Designing a nanobody against the ribonuclease VapC

How can a binder cover an oily surface without stranding the polar groups around it? That is the problem posed by this site on the ribonuclease VapC from an unclassified Elusimicrobiota bacterium, where leucines and aromatic rings lie among arginines and exposed backbone. The binder is a nanobody, with its three binding loops called CDR1, CDR2 and CDR3.

The target sequence: MRLFVDTGALTALNAPRDPYHARAVEFLRSLPAGTSLTTNNLVFAETVTLMAARYGQDAAVRFADGFLASRLWSVVHYADEALERAAVSTMRRFRDKELSFTDAAVIATVKAEDLDGVFGFDEDFARCGLKLYPLP

The starting nanobody: QVKLQESGGGLVQPGESLTLSCAVSVRLDRIELAGWYRQAPGKQREMVASILSLGVTDYLDSVKGRFTVSRDNTKNTVKLQMNSLKPEDTAIYYCNALVRFKGVLQDYWGQGTQVTVSS

The predicted pose of the binder on its target:
Amino acid sequence: MRLFVDTGALTALNAPRDPYHARAVEFLRSLPAGTSLTTNNLVFAETVTLMAARYGQDAAVRFADGFLASRLWSVVHYADEALERAAVSTMRRFRDKELSFTDAAVIATVKAEDLDGVFGFDEDFARCGLKLYPLP
Amino acid sequence: QVKLQESGGGLVQPGESLTLSCAVSVRLDRIELAGWYRQAPGKQREMVASILSLGVTDYLDSVKGRFTVSRDNTKNTVKLQMNSLKPEDTAIYYCNALVRFKGVLQDYWGQGTQVTVSS
């Protein structure tokens, strides 16, 4: 299984007070061997910003330092111009949704790379036709 | 091939402490989630404590406040400090690690170490 890790999941895993923390950790523990997890610099930036707003600068910096030092995320994909254009096209296609640019980039990546779905908690991914994990 | 080697089990009296150690053959920064599970005779294996790659910990309710999981990156070990041990803590304790190699998750288990708390 090949999953894109969204801001909601990354925040939930790394913030014990997040209402989705227990669900995120349980899902991670339940993943079958051979599962691939990926993310990108847009999700990282959004997560750092969110951590700072919700849990303070120290928590955000600790998260960011750990993430950047981690060998787990050493293959973080940088958004290029092609992805930026695809994200804008995705926002235009789903204009009746309140998608962030980052959400639209996630949708575009999942479709372009034929990933199995999103690890996250934002129902808008499901409403845009992606599989959203963990399942309800 | 990742290898996990537990140590520190044994026979103790109620109220005593033990420290379990899990030596890991890969750098700890390759581990997405590590933890300790236990299995008592005739029971299902249960998660006791876990630690995420960035340090967030979780515990089985019955061990909260008594057990502490930690990582020692310099010794490449995952530890379980078990305080105020009770007879119901008697079990085989297994180290588990969810390792990411080239983005792909793989699951590894140690052989187990016996912890016996006399009644």

Residues are numbered sequentially along each chain, with no antibody numbering scheme. All structures and binding effects here, however plausible, are computed rather than measured. Each mutant is built on the running best and compared with it, beginning with the starting nanobody.

Suppose Asp58Gly and Leu98Phe are introduced into the binder: what happens to binding? It is predicted to weaken greatly. In the starting design, Asp58 in CDR2 hydrogen-bonds to the target's His21, and Leu98 in CDR3 rests against the target's Leu28. The mutant cannot be placed reliably on the target, so its contacts are unknown. Glycine removes a hydrogen-bonding group and phenylalanine needs more room, so either could be responsible. Both edits are dropped.

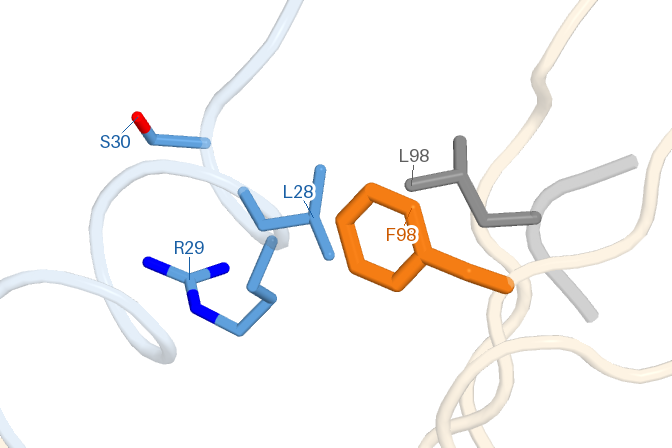
Leu98Phe near the target's Leu28, Arg29 and Ser30, with the old side chain in gray, the new one in orange and target residues in blue. Here and below, any dashes link polar atoms that lie close in one sampled model; the text goes by what most predictions agree on, which may be fewer bonds.

What is the effect of Arg30Lys with Val104Tyr? Negative, and strongly so in the prediction. Arg30 in CDR1 lies against the target's Arg71 despite their like charges, while Val104 in CDR3 touches the target's Gly34. Again no trustworthy binding arrangement emerges. Lysine keeps the charge and tyrosine adds considerable bulk, but their effects cannot be separated, and neither is kept.

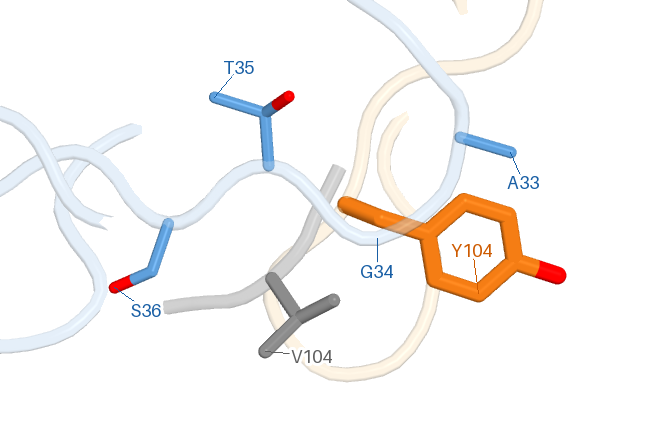
Val104Tyr beside the target's Ala33, Gly34, Thr35 and Ser36.

What do Glu32Leu and Ser53Trp do to affinity? They raise predicted affinity greatly. Glu32 in CDR1 holds a carboxylate against the target's Leu28 and Leu72, and leucine meets the same partners with plain hydrocarbon. Ser53 in CDR2 only grazes the target's Leu72, whereas tryptophan lies against both Leu72 and Trp73. Binder residues Asp29 and Arg100 also gain hydrogen bonds to the target's Arg71 backbone, although Leu33 and Tyr37 lose contact with its Arg29, and Arg100 with its Leu37.

Removing a charge from oily surroundings and covering more hydrophobic surface could both help, so the credit belongs to the pair. This mutant becomes the running best.

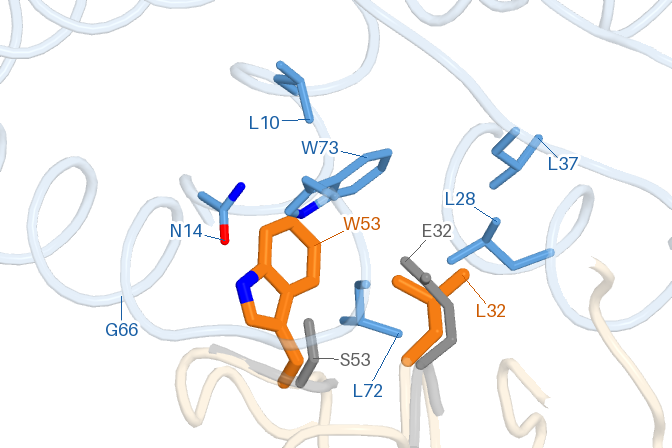
Glu32Leu and Ser53Trp among target residues including Leu28, Leu72 and Trp73.

Should Arg30Lys and Val56Ile be carried forward? No; together they are predicted to undermine binding. Lys30 gives up arginine's contact with the target's Arg71 and only brushes Leu72. In CDR2, Ile56 meets the target's Asn14 and Pro16 just as valine does, so its extra carbon finds no new partner. Either edit may carry the cost.

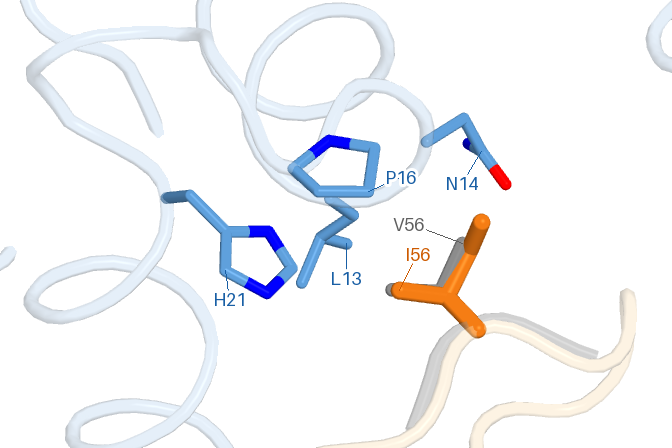
Val56Ile near the target's Leu13, Asn14, Pro16 and His21.

How can the consequence of Ile31Asn be summarised? Reduced binding is predicted, so the edit is dropped. Either side chain at this CDR1 position scarcely reaches the target's Leu72. Elsewhere, the binder's Trp53 loses the target's Trp73, while Arg100 picks it up and Gly103 gains a hydrogen bond to the target's Ser74. Isoleucine may support the loop's shape from within, but the direct contacts do not explain the loss.

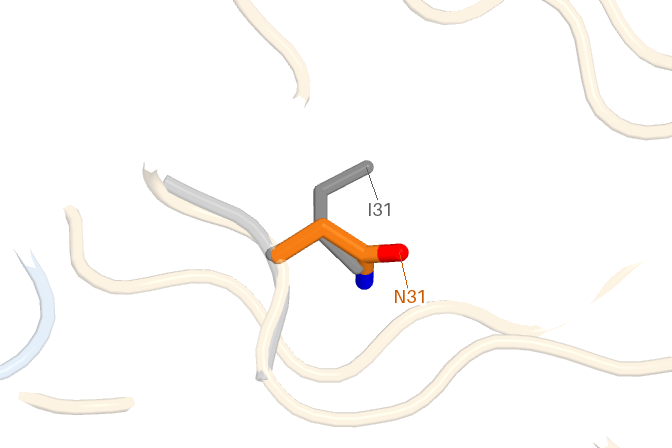
Ile31Asn, with no target residue close enough to be drawn.

What would happen to binding if Leu105Val were introduced? It would probably weaken. Leu105 in CDR3 touches the target's Leu37 and forms backbone hydrogen bonds with its Gly34 and Thr35. Valine keeps these and adds the target's Leu31, and the binder's Arg100 and Gly103 bond to the Leu37 backbone. However, binder residues Asp29, Arg30 and Arg100 all lose interactions with the target's Arg71. The shorter side chain may reseat the binder at that edge's expense. Leucine stays.

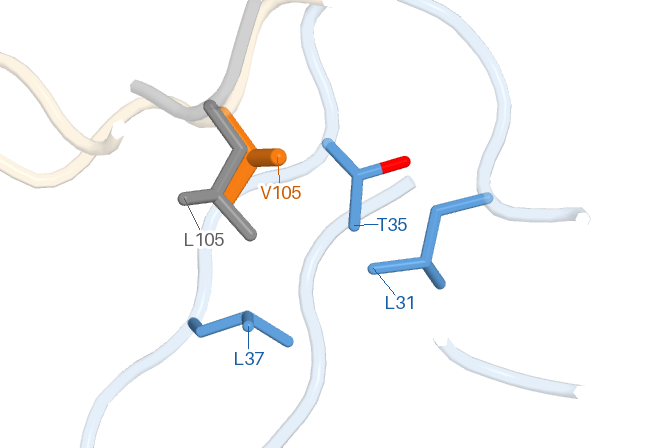
Leu105Val facing the target's Leu31, Thr35 and Leu37.

How does Val104Ile affect binding? Negatively, the prediction says. Isoleucine keeps valine's contact with the target's Gly34 and extends to Ser36. Meanwhile, the binder's Asp29 and Arg100 lose their hydrogen bonds to the target's Arg71 backbone, Arg100 bonding to Leu37 instead, and the binder's Arg27 comes near the like-charged Arg71. These shifts may outweigh the added contact, and the edit is set aside.

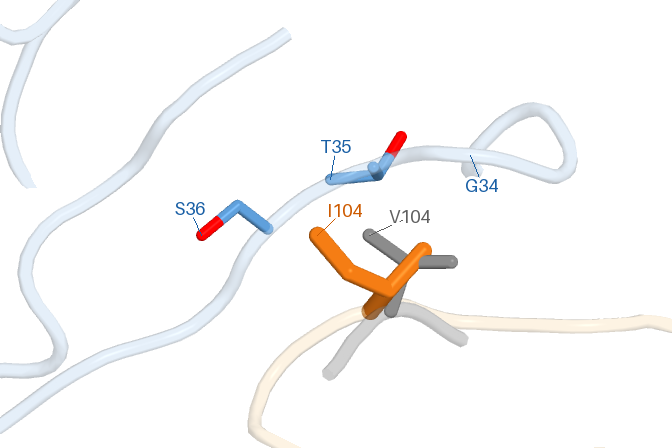
Val104Ile alongside the target's Gly34, Thr35 and Ser36.

What does Lys102Arg do to affinity? It leaves predicted affinity about unchanged. Neither side chain at this CDR3 position makes a lasting contact with the target, and exchanging positive residues that probably face water should matter little. The running best keeps lysine.

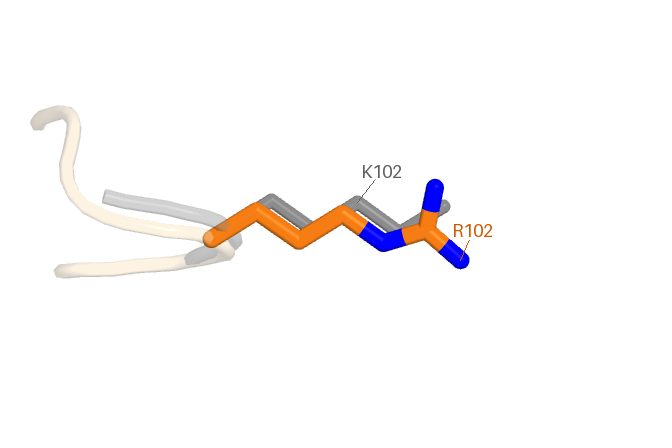
Lys102Arg, with no target residue near enough to appear.

Do Ser50Arg and Leu54Ser belong in the next round? No; they are predicted to undermine binding severely. In CDR2 of the running best, Ser50 hydrogen-bonds to the target's Arg29, and Leu54 sits against its Phe63 and Gly66. The mutant has no dependable placement. Arginine could repel the target's arginine, and serine could leave the phenylalanine uncovered, but this pairing cannot show which matters more.

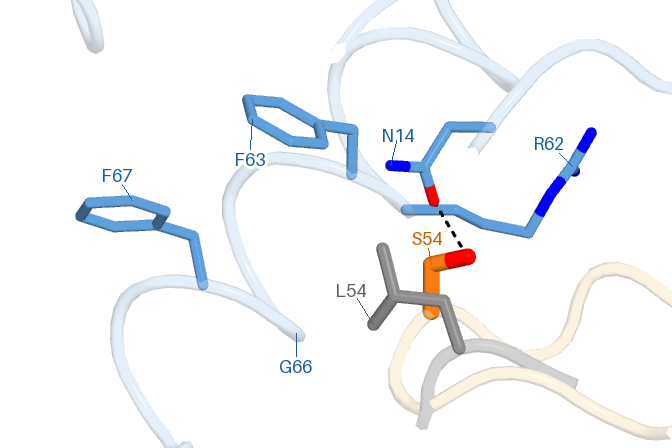
Leu54Ser near target residues including Phe63, Gly66 and Phe67.

What, in short, follows from Arg100Gln? Essentially unaltered binding is predicted. Arg100 in CDR3 leans on the target's Leu72 and hydrogen-bonds to Ser74 and the Arg71 backbone. Glutamine retains the Leu72 contact and bonds to the backbone of Leu37 and Leu72 instead. The binder's Gly103 gains a backbone bond to the target's Leu37, and Leu105 gains contact with its Leu31 and Thr35. The positive charge seems dispensable, but without a clear gain the edit is not adopted.

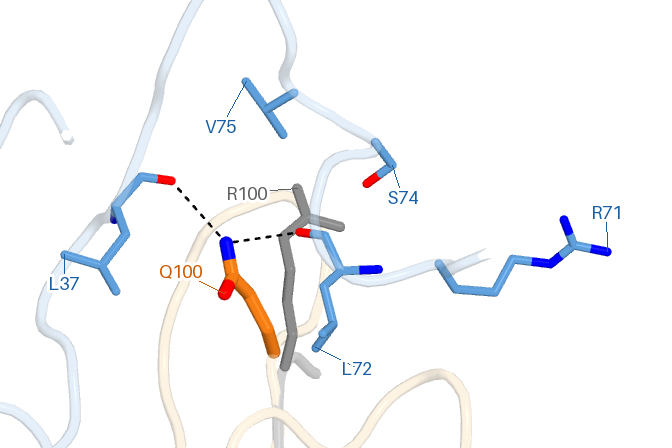
Arg100Gln among the target's Leu37, Arg71, Leu72, Ser74 and Val75.

Suppose the edit is Arg100Met: what happens to binding? It would likely improve. Methionine gives up arginine's hydrogen bonds and settles against the target's Leu37, Leu72 and Trp73. The binder's Gly103 and Leu105 make the same gains as with glutamine, so those alone are unlikely to explain the improvement. A flexible, nonpolar side chain probably suits this hydrophobic cluster better than either polar one. The mutant becomes the running best, now carrying Leu32, Trp53 and Met100.

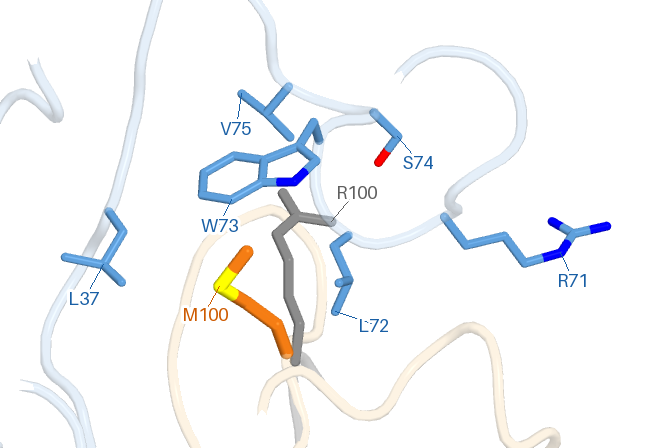
Arg100Met among target residues including Leu37, Leu72 and Trp73.

What is the verdict on Leu105Phe? Negative, by a large predicted margin. Phenylalanine preserves the backbone bonds and the contacts with the target's Leu31 and Thr35, but loses Leu37. The binder's Met100 also loses the target's Leu37 and Trp73, though Val104 gains its Ser36. The ring may be too bulky to let CDR3 settle. With valine also faring worse, leucine appears the best fit of the three and is retained.

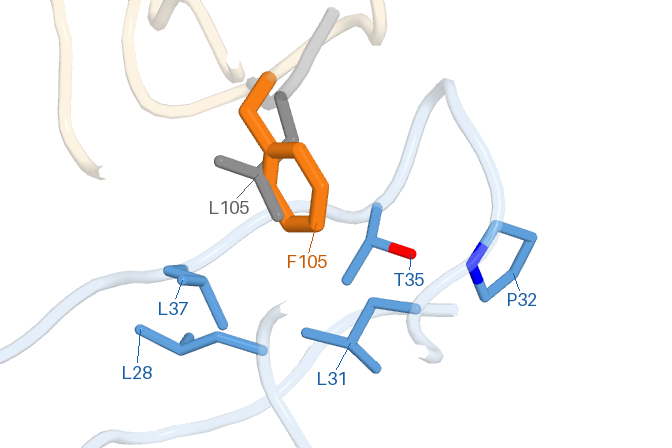
Leu105Phe near target residues including Leu31, Thr35 and Leu37.

Which way does Val56Phe move affinity? It lowers predicted affinity sharply. The ring meets the target's Asn14 and Pro16, as valine does, while the binder's Asp58 no longer nestles against the target's His21. Crowding is a plausible cause, although so modest a change in contacts does not fully explain so large a loss. Valine stays.

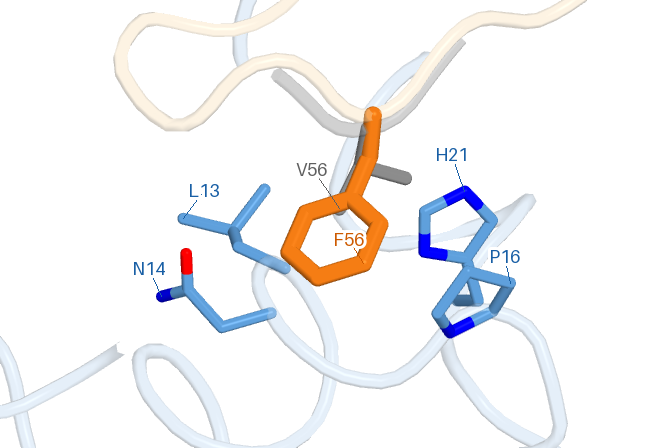
Val56Phe beside the target's Leu13, Asn14, Pro16 and His21.

Should Val104Ile go into the design now that Met100 is present? It is optional; predicted binding seems unaffected. Isoleucine again adds the target's Ser36 to the Gly34 contact, this time with no shifts elsewhere. Its earlier cost may therefore have depended on the hydrogen bonds around the binder's Arg100. It helps in neither setting, and valine remains.

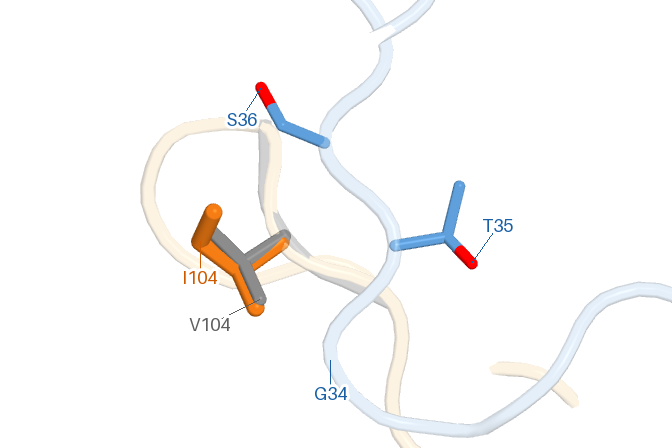
Val104Ile in the Met100 design, next to the target's Gly34, Thr35 and Ser36.

How does Ser50Ala sum up? Reduced binding is expected. Alanine lacks the hydroxyl that bonds to the target's Arg29 and hardly touches that residue. The binder's Leu54 gains contact with the target's Asn14, apparently without compensating. Since only an oxygen is removed, the hydrogen bond probably matters, and serine is kept.

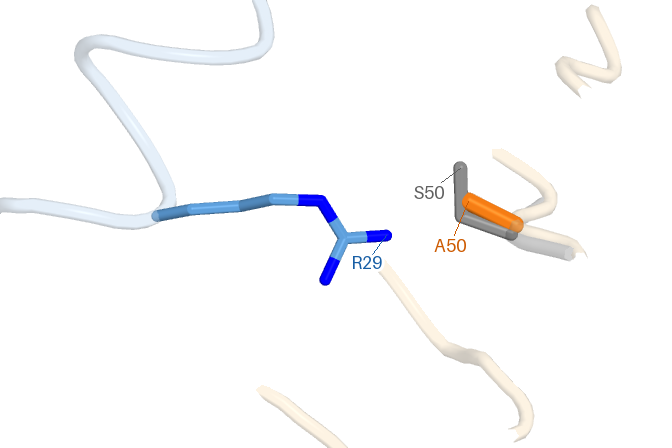
Ser50Ala next to the target's Arg29.

If Arg30Asn and Lys102Arg are introduced together, what happens to binding? Probably little change at all. Asn30 withdraws from the target's Arg71 and only skims Leu72, removing a close pairing of like charges, but the binder's Asp29 loses its salt bridge to Arg71. These effects may cancel. Position 102 stays peripheral, grazing the target's Ser74 instead of Val75. Neither edit is taken up.

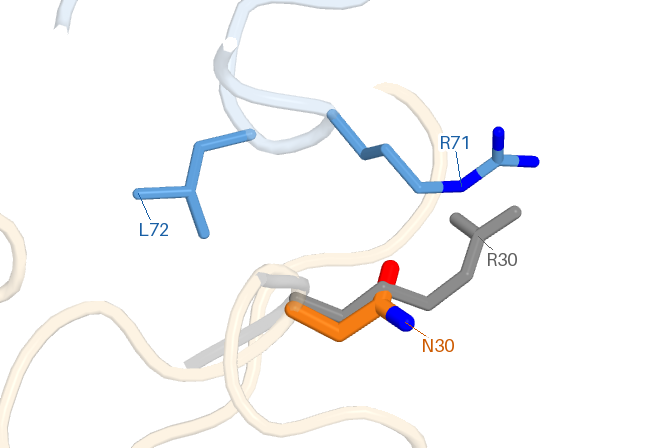
Arg30Asn near the target's Arg71 and Leu72.

What is the effect of Ser50Trp? Negative, as modelled. Tryptophan spreads against the target's Val25 and Arg29 but forfeits serine's hydrogen bond, and the binder's Asp58 loses both its hydrogen bond and its close fit with the target's His21. As with alanine, a nonpolar contact seems a poor substitute for the hydroxyl. The edit is dropped.

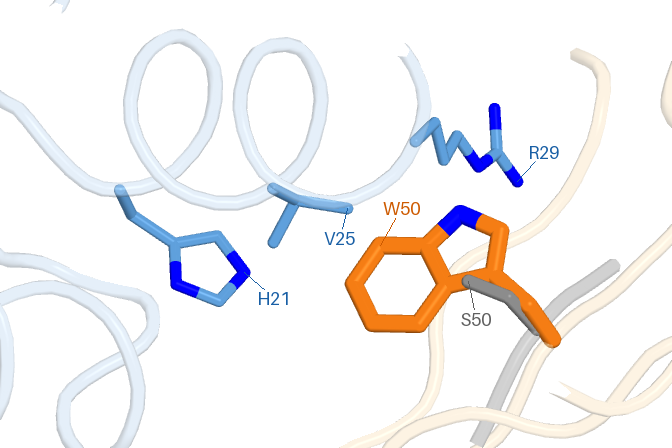
Ser50Trp near the target's His21, Val25 and Arg29.

The best design overall carries Glu32Leu, Ser53Trp and Arg100Met. It has a confidently modelled interface and is predicted to bind far better than the starting nanobody.

Its sequence: QVKLQESGGGLVQPGESLTLSCAVSVRLDRILLAGWYRQAPGKQREMVASILWLGVTDYLDSVKGRFTVSRDNTKNTVKLQMNSLKPEDTAIYYCNALVMFKGVLQDYWGQGTQVTVSS

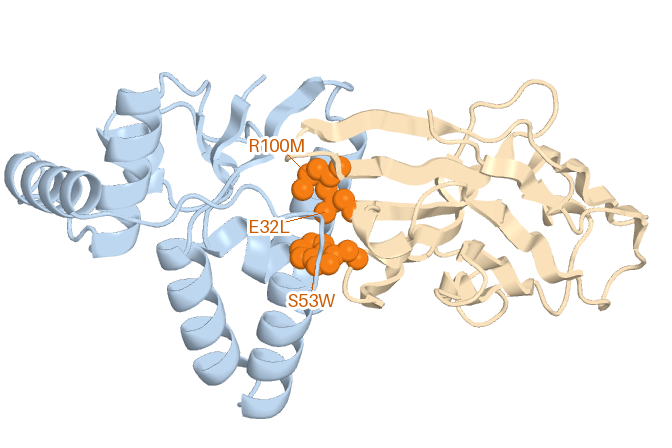
The final complex, with the target in pale blue, the binder in pale orange and the side chains that differ from the start as orange spheres.

For this target, the predictions favor a hydrophobic centre: leucine at binder position 32 together with tryptophan at 53, and methionine at 100, collectively covering the target's Leu28, Leu37, Leu72 and Trp73. Alongside, they favor leucine at 105, where CDR3 pairs with the target's backbone, compact valine at 56, and isoleucine at the supporting position 31. The binder's Leu54 and Leu98 also cover hydrophobic surface, though neither is edited alone.

At the rim, the predictions favor the small hydroxyl of the binder's Ser50 facing the target's Arg29, and the best design retains Asp58 at the target's His21 and Asp29 at its Arg71. Position 102 accepts lysine or arginine, while extra bulk at 104 brings no predicted benefit. The changes to avoid are aromatic rings at 50, 56 and 105, shortening the leucine at 105, and removing the hydroxyl at 50.